Scientist: The target is the HigA family addiction module antidote protein: MERRPVHPGSVFLEDVMKPLNLSVTDAARMLGVSRKTLSEFVNEKASLSPEMALRISKATNTSAESWLNMQLKLTIWNARQHEPDNVIPFPLAV

The starting minibinder is: MTKEEEKKKAIKEFAEILQSQINFYNYLANISDEEYEKYGYPKGERETFREKAKALAELIKELA

Predicted structure:
Amino acid sequence: MERRPVHPGSVFLEDVMKPLNLSVTDAARMLGVSRKTLSEFVNEKASLSPEMALRISKATNTSAESWLNMQLKLTIWNARQHEPDNVIPFPLAV
Amino acid sequence: MTKEEEKKKAIKEFAEILQSQINFYNYLANISDEEYEKYGYPKGERETFREKAKALAELIKELA
């Protein structure tokens, strides 16, 4: 993948919190997390955890899996920037 | 109105908010390169807008 995928934290801030007029302080309280935890997520300093995805899912009635798929794409992209070169392919022909 | 009906209405209103964001990102993804220069967007931002629109579309599909 050539481009860095969107971070789910930026989507949550720009496309959920802002249109709903939710501050970081208020959204963190409603999600049951510290303001620091939510701030690090929406500022792309922390990855989306499965627990946070479940909290967002419950708060927004959206699928936790959909949020985690966004994170999965980013996680794979990040790993590919240092793709291992010491892997021997399995003999897949039987 | 029952609690179930109130929940469905709130979900529908939230889906309308997300759809508005999708429409906005699709609009930005389709304006000309000249408009990108005028607004100061890097050309790579076009693909970012498309990706955001797709991500939000997946979120709407999962709304009950």
């Amino acid at each position: 993948m050539e481009r860095r995928p969107v971070h789910p934290g930026s989507v949550f801030l720009e496309d959920v919190m802002k249109p709903l007029n939710l501050s970081v302080t208020d959204a963190a309280r409603m999600l049951g997390v510290s303001r620091k935890t939510l701030s690090e997520f929406v500022n792309e300093k922390a990855s989306l955890s499965p627990e946070m995805a479940l909290r967002i899912s419950k708060a927004t009635n959206t699928s936790a899996e959909s949020w985690l798929n966004m994170q999965l794409k980013l996680t794979i992209w990040n790993a590919r920037q240092h793709e291992p070169d010491n892997v021997i392919p399995f003999p897949l022909a039987v | 109105m029952t609690k179930e009906e109130e929940k469905k209405k709130a979900i529908k209103e939230f889906a309308e908010i997300l759809q508005s964001q999708i429409n906005f990102y699709n609009y930005l993804a389709n304006i000309s390169d000249e408009e990108y220069e005028k607004y100061g967007y890097p050309k790579g931002e076009r693909e970012t807008f498309r990706e955001k629109a797709k991500a939000l579309a997946e979120l709407i599909k999962e709304l009950a």

Colleague: All structures and changes in binding here are computed rather than measured.

Scientist: Binder Glu62 rests against target Ser63. How does binding shift, if at all, with E62D?

Colleague: Predicted binding shifts upward, making this variant the reference. Asp62 keeps that contact, touches target Thr62 and hydrogen-bonds to target Ser66. The shorter side chain probably positions its carboxylate better.

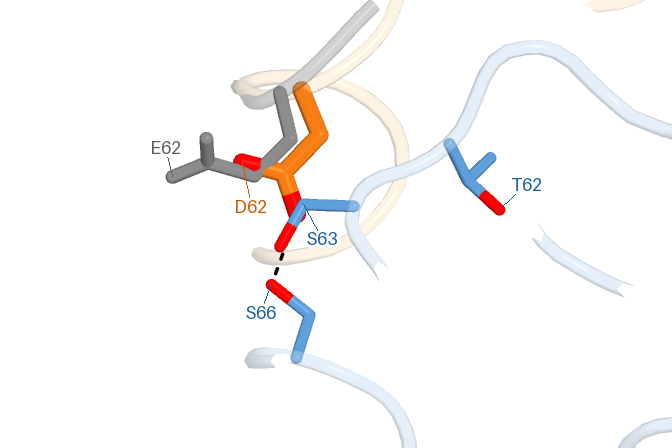
E62D, with the old side chain gray, the new one orange, and target Thr62, Ser63 and Ser66 blue. Only one of the repeated predictions is pictured each time, with dashes for its possible hydrogen bonds; the text goes by what most predictions agree on, which may be fewer bonds.

Scientist: Binder Tyr25 hydrogen-bonds to target Asp15, which binder Leu56 also touches, while binder Ala64 grazes target Asn61. Is binding lost with Y25R/L56K/A64M?

Colleague: Yes, predicted binding declines sharply. No reliable bound arrangement emerges, so the cause is unclear, although positive charges near an aspartate might seem attractive.

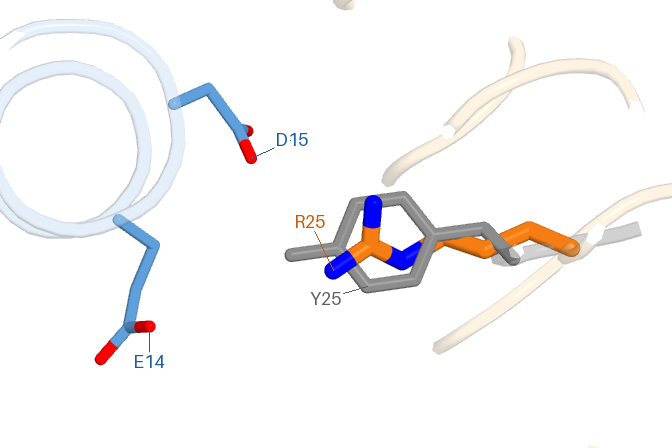
Y25R beside target Glu14 and Asp15.

Scientist: D62N/L63F replaces the new aspartate and binder Leu63, which contacts target Asn61 and Thr62. Does it retain less affinity than the reference?

Colleague: Yes, it is expected to retain less. Phe63 keeps the leucine's contacts, while Asn62 still bonds to target Ser66 but loses the neighbouring packing. Either lost charge or added bulk could be responsible.

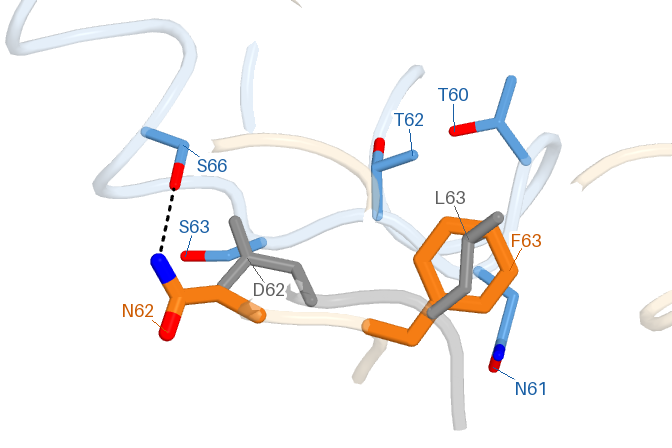
D62N/L63F near target Asn61, Thr62, Ser63 and Ser66.

Scientist: Binder Phe14 lies against target Val16, Leu20 and Thr60, and binder Ala55 against target Met70. Is F14I/A55I predicted to bind more strongly?

Colleague: No, it is predicted to bind more weakly. Ile55 keeps its partner, but Ile14 misses target Val16, and binder Asp62 loses its bond to target Ser66. These losses may outweigh new contacts elsewhere.

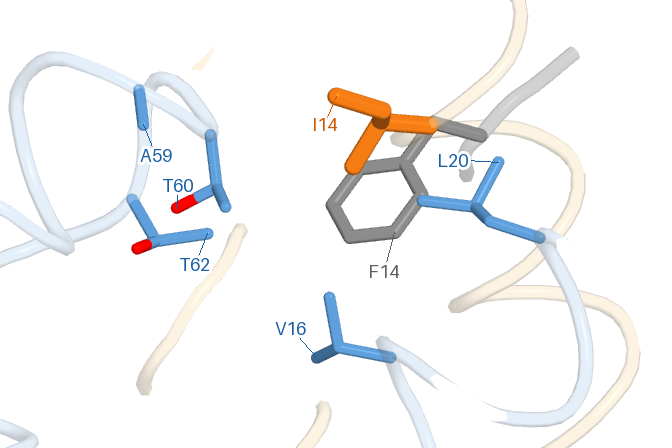
F14I near target Val16, Leu20 and Thr60.

Scientist: Y25K/L59D replaces the tyrosine bonded to target Asp15 and the leucine nestled against target Thr62, Trp67 and Met70. Which way does binding move?

Colleague: Steeply downward in the prediction, with no dependable placement. Burying a carboxylate in that largely nonpolar patch is probably costly, though losing the tyrosine may contribute.

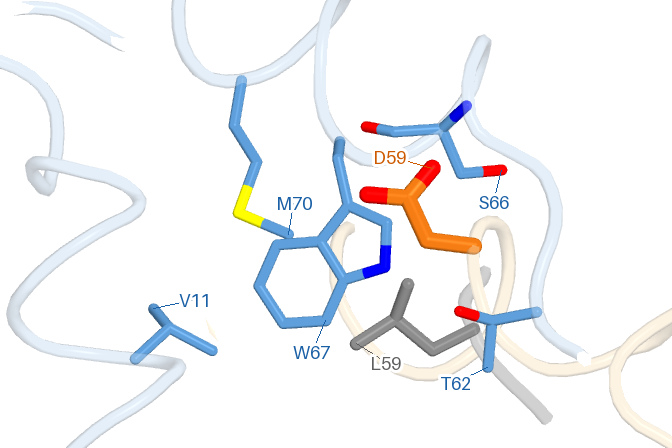
L59D laid onto the earlier design's pose, near target Thr62, Trp67 and Met70.

Scientist: Binder Glu6, Ser20 and Ile60 have no lasting contact with the target. Is binding lost with E6L/S20N/I60K?

Colleague: No, a large gain is predicted, and all three swaps enter the reference. The new residues make no steady target contacts either, so direct contacts don't explain it.

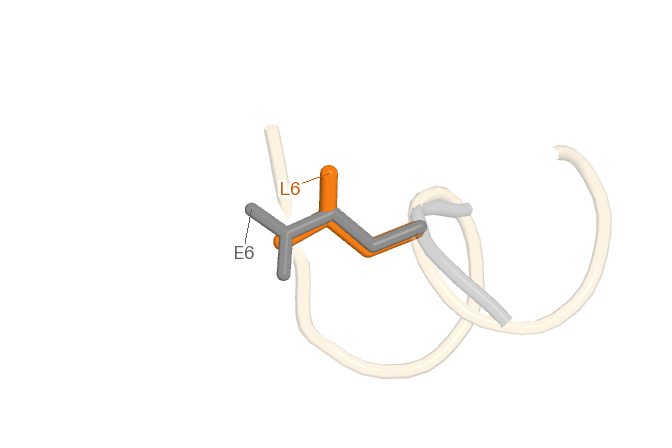
E6L, with no target residue close enough to draw.

Scientist: Does L59N alone, replacing the leucine against target Thr62, Trp67 and Met70, retain less affinity?

Colleague: Yes, far less is predicted, and the binder has no convincing pose. Asparagine is near leucine's size but polar, suggesting that this patch needs a hydrophobic partner.

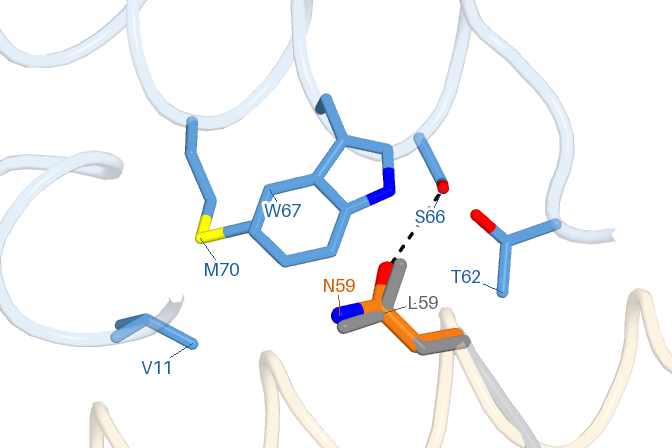
L59N near target Thr62, Trp67 and Met70.

Scientist: Binder Leu18 brushes target Asp15. Binder Glu51 forms a salt bridge with target Arg3, touches target Pro5 and Val6, and hydrogen-bonds to that valine's backbone. Does L18W/E51F/L59M, which also changes the leucine against target Trp67, bind more strongly?

Colleague: No, modelled binding is much weaker. Without a trustworthy pose, crowding and the loss of glutamate's polar bonds both remain possible causes.

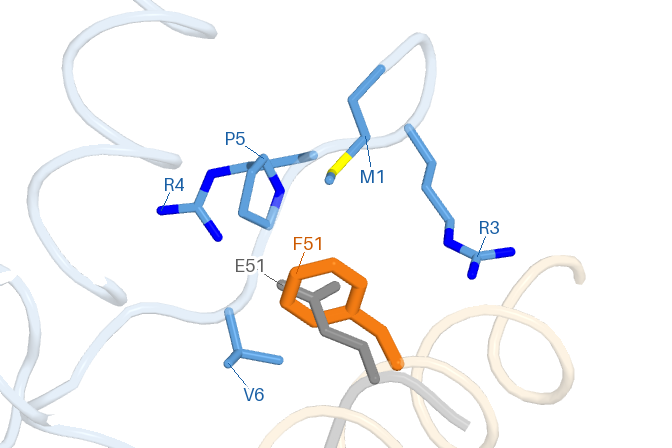
E51F near target Arg3, Pro5 and Val6.

Scientist: How does binding shift with A55K, where the alanine meets target Met70?

Colleague: It is predicted to shift far downward, leaving the binder's placement uncertain. A long, charged lysine probably fits poorly where a methyl group meets methionine.

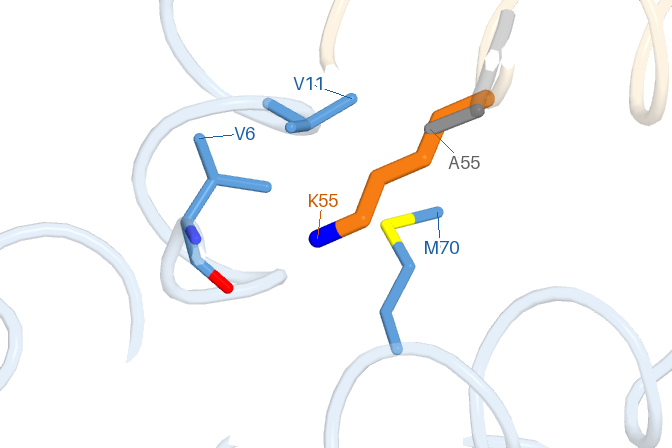
A55K laid onto the earlier pose, near target Val6, Val11 and Met70.

Scientist: Binder Gln19 has no steady target partner, while binder Asp62 now hydrogen-bonds to target Ser63 and Ser66. Is binding lost with Q19E/D62A?

Colleague: Yes, computed binding declines greatly, with no reliable complex. Alanine cannot make those side-chain bonds, a plausible cause, although Q19E may also matter.

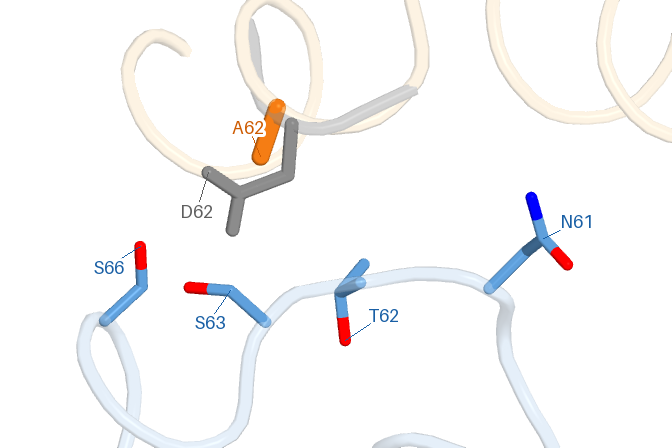
D62A laid onto the earlier pose, near target Ser63 and Ser66.

Scientist: T48K/D62A removes the same aspartate along with binder Thr48, which hydrogen-bonds to target Arg3. Does it hold less affinity?

Colleague: Yes, it is expected to hold far less, and its pose is unresolved. The shared D62A is suspect, but lysine could also repel the target's arginine.

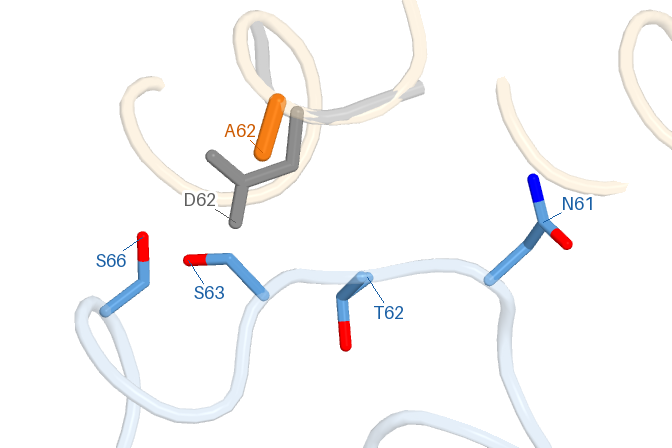
D62A overlaid on the earlier pose, beside target Thr62, Ser63 and Ser66.

Scientist: Binder Gln21 hydrogen-bonds to target Asp15 and touches target Pro19. Binder Glu51 and Lys52 both meet target Val6. Does Q21I/E51D/K52L bind more strongly?

Colleague: No, it is predicted to bind far more weakly. Ile21 and Leu52 preserve the packing, and Asp51 keeps the salt bridge to target Arg3. But the hydrogen bonds to target Asp15 and Val6 from positions 21 and 51 disappear, as does the glutamate's packing, which may explain the drop.

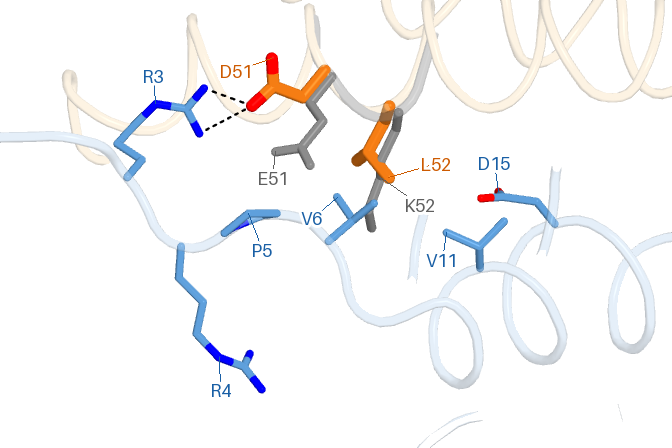
E51D/K52L near target Arg3, Pro5, Val6 and Asp15.

Scientist: What happens to binding with just E51Q, at the glutamate spanning target Arg3, Pro5 and Val6?

Colleague: Predicted binding shifts downward. Gln51 keeps the backbone bond to target Val6 but loses the salt bridge and the proline contact. Glutamine has similar reach, so the charge seems to matter.

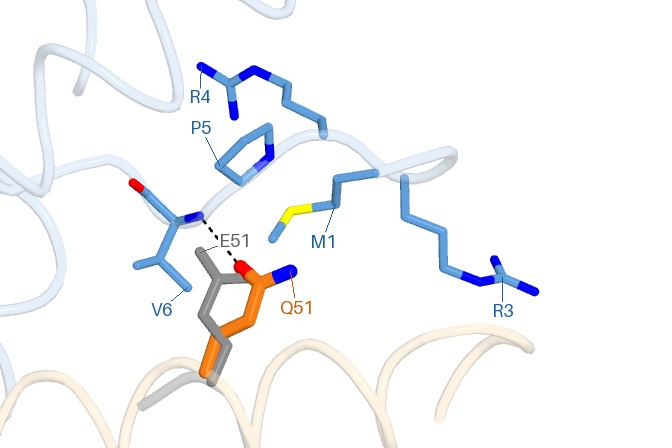
E51Q beside target Arg3, Pro5 and Val6.

Scientist: Q21G/E51K/D62A replaces partners of target Asp15, Arg3 and Ser66, respectively. Is binding lost?

Colleague: Yes, a severe decline is predicted, without a credible pose. Removing polar bonds at three sites and putting lysine near arginine could all contribute.

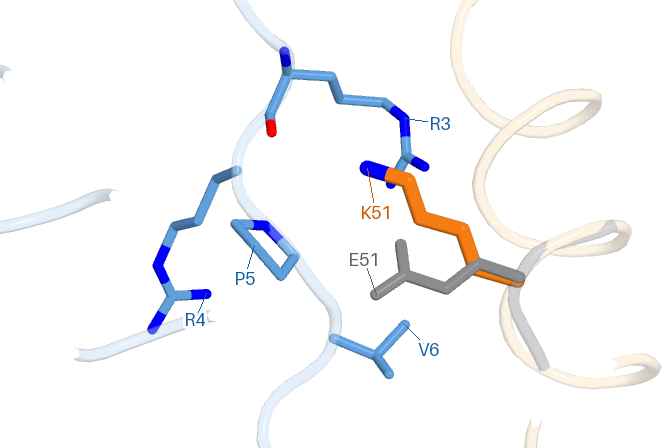
E51K laid onto the earlier pose, near target Arg3, Pro5 and Val6.

Scientist: Binder Gln21 and Tyr25 both bond to target Asp15, and binder Leu63 touches target Asn61. Does Q21Y/Y25K/L63Y retain less affinity?

Colleague: Yes, much less by prediction, and the binder cannot be placed reliably. Disrupted bonding around the target's aspartate is plausible, but no swap is isolated.

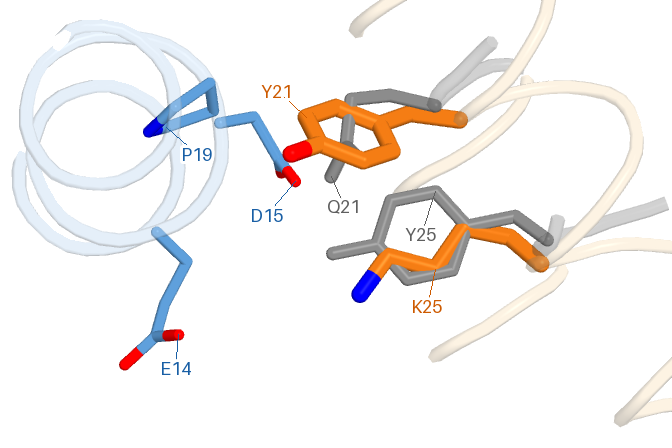
Q21Y/Y25K near target Glu14, Asp15 and Pro19.

Scientist: Binder Tyr27, in the first helix, and Ser32, in a loop, lack persistent target contacts. Does Y27F/S32P bind more strongly?

Colleague: Yes, modelled binding is stronger, and both swaps join the reference. Neither new residue steadily touches the target, so contacts offer no explanation. Proline might stiffen the loop.

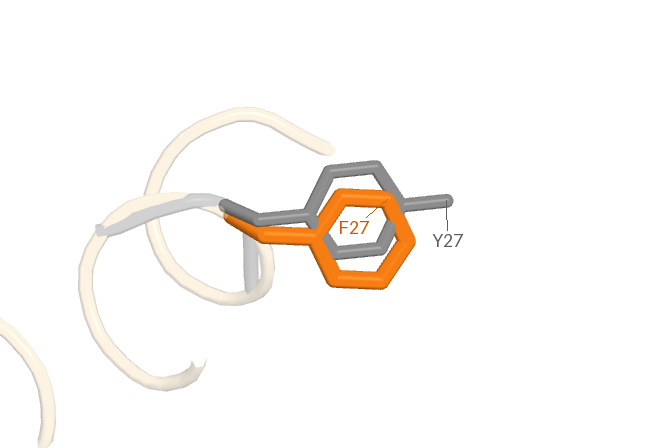
Y27F, with no target residue near enough to show.

Scientist: Binder Gln21 bonds to target Asp15, binder Glu47 leans on target Arg3, and binder Leu59 meets target Thr62, Trp67 and Met70. How does binding shift with Q21M/E47Y/L59F?

Colleague: Far downward, by prediction. All three keep their packing partners, and Phe59 adds target Ser66. Despite gains elsewhere, Met21 lacks the hydrogen bond, binder Glu51 loses its salt bridge, and binder Phe14 and Ile17 lose some packing. The larger rings may displace the binder.

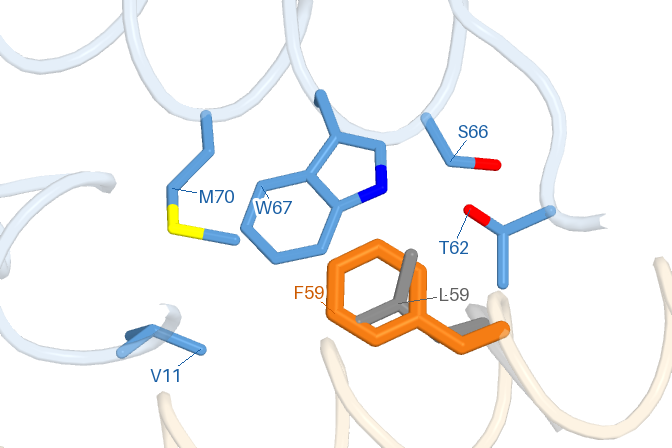
L59F near target Thr62, Ser66, Trp67 and Met70.

Scientist: Which design comes out best overall?

Colleague: The one carrying E6L/S20N/Y27F/S32P/I60K/E62D, predicted to bind far better than the start, with a confidently modelled interface: MTKEELKKKAIKEFAEILQNQINFYNFLANIPDEEYEKYGYPKGERETFREKAKALAELKKDLA

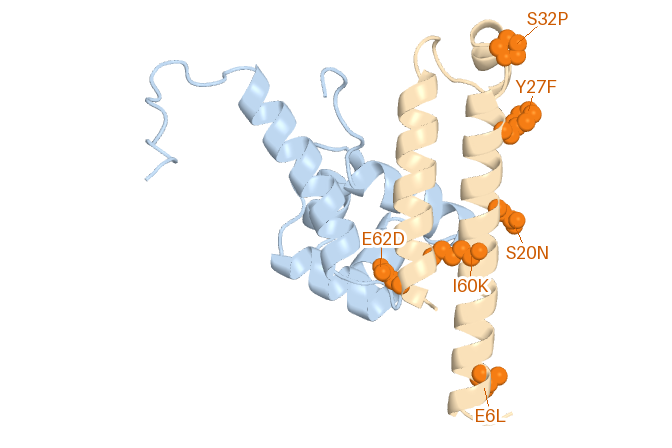
The final complex, with the target pale blue, the binder pale orange, and side chains that differ from the start as orange spheres.

Scientist: What does this target want from a binder?

Colleague: The predictions favor hydrophobic packing flanked by well-placed polar groups. On the binder, that means Leu59 against target Trp67 and Met70, a small Ala55 beside that methionine, and probably an aromatic Phe14 against target Val16 and Leu20.

They also favor a short acid, binder Asp62, for target Ser63 and Ser66, and a longer one, binder Glu51, reaching both target Arg3 and the backbone of target Val6. Binder Gln21 and Tyr25 donate hydrogen bonds to target Asp15, and binder Thr48 bonds to target Arg3, though no variant changes any of these three alone.

The predictions argue against polar residues at binder position 59, lysine at 55 and neutralizing 51, and less certainly against removing the acid at 62 or adding large rings at the interface. Positions without target contacts are worth exploring, since swaps there can raise predicted binding while leaving the interface residues in place.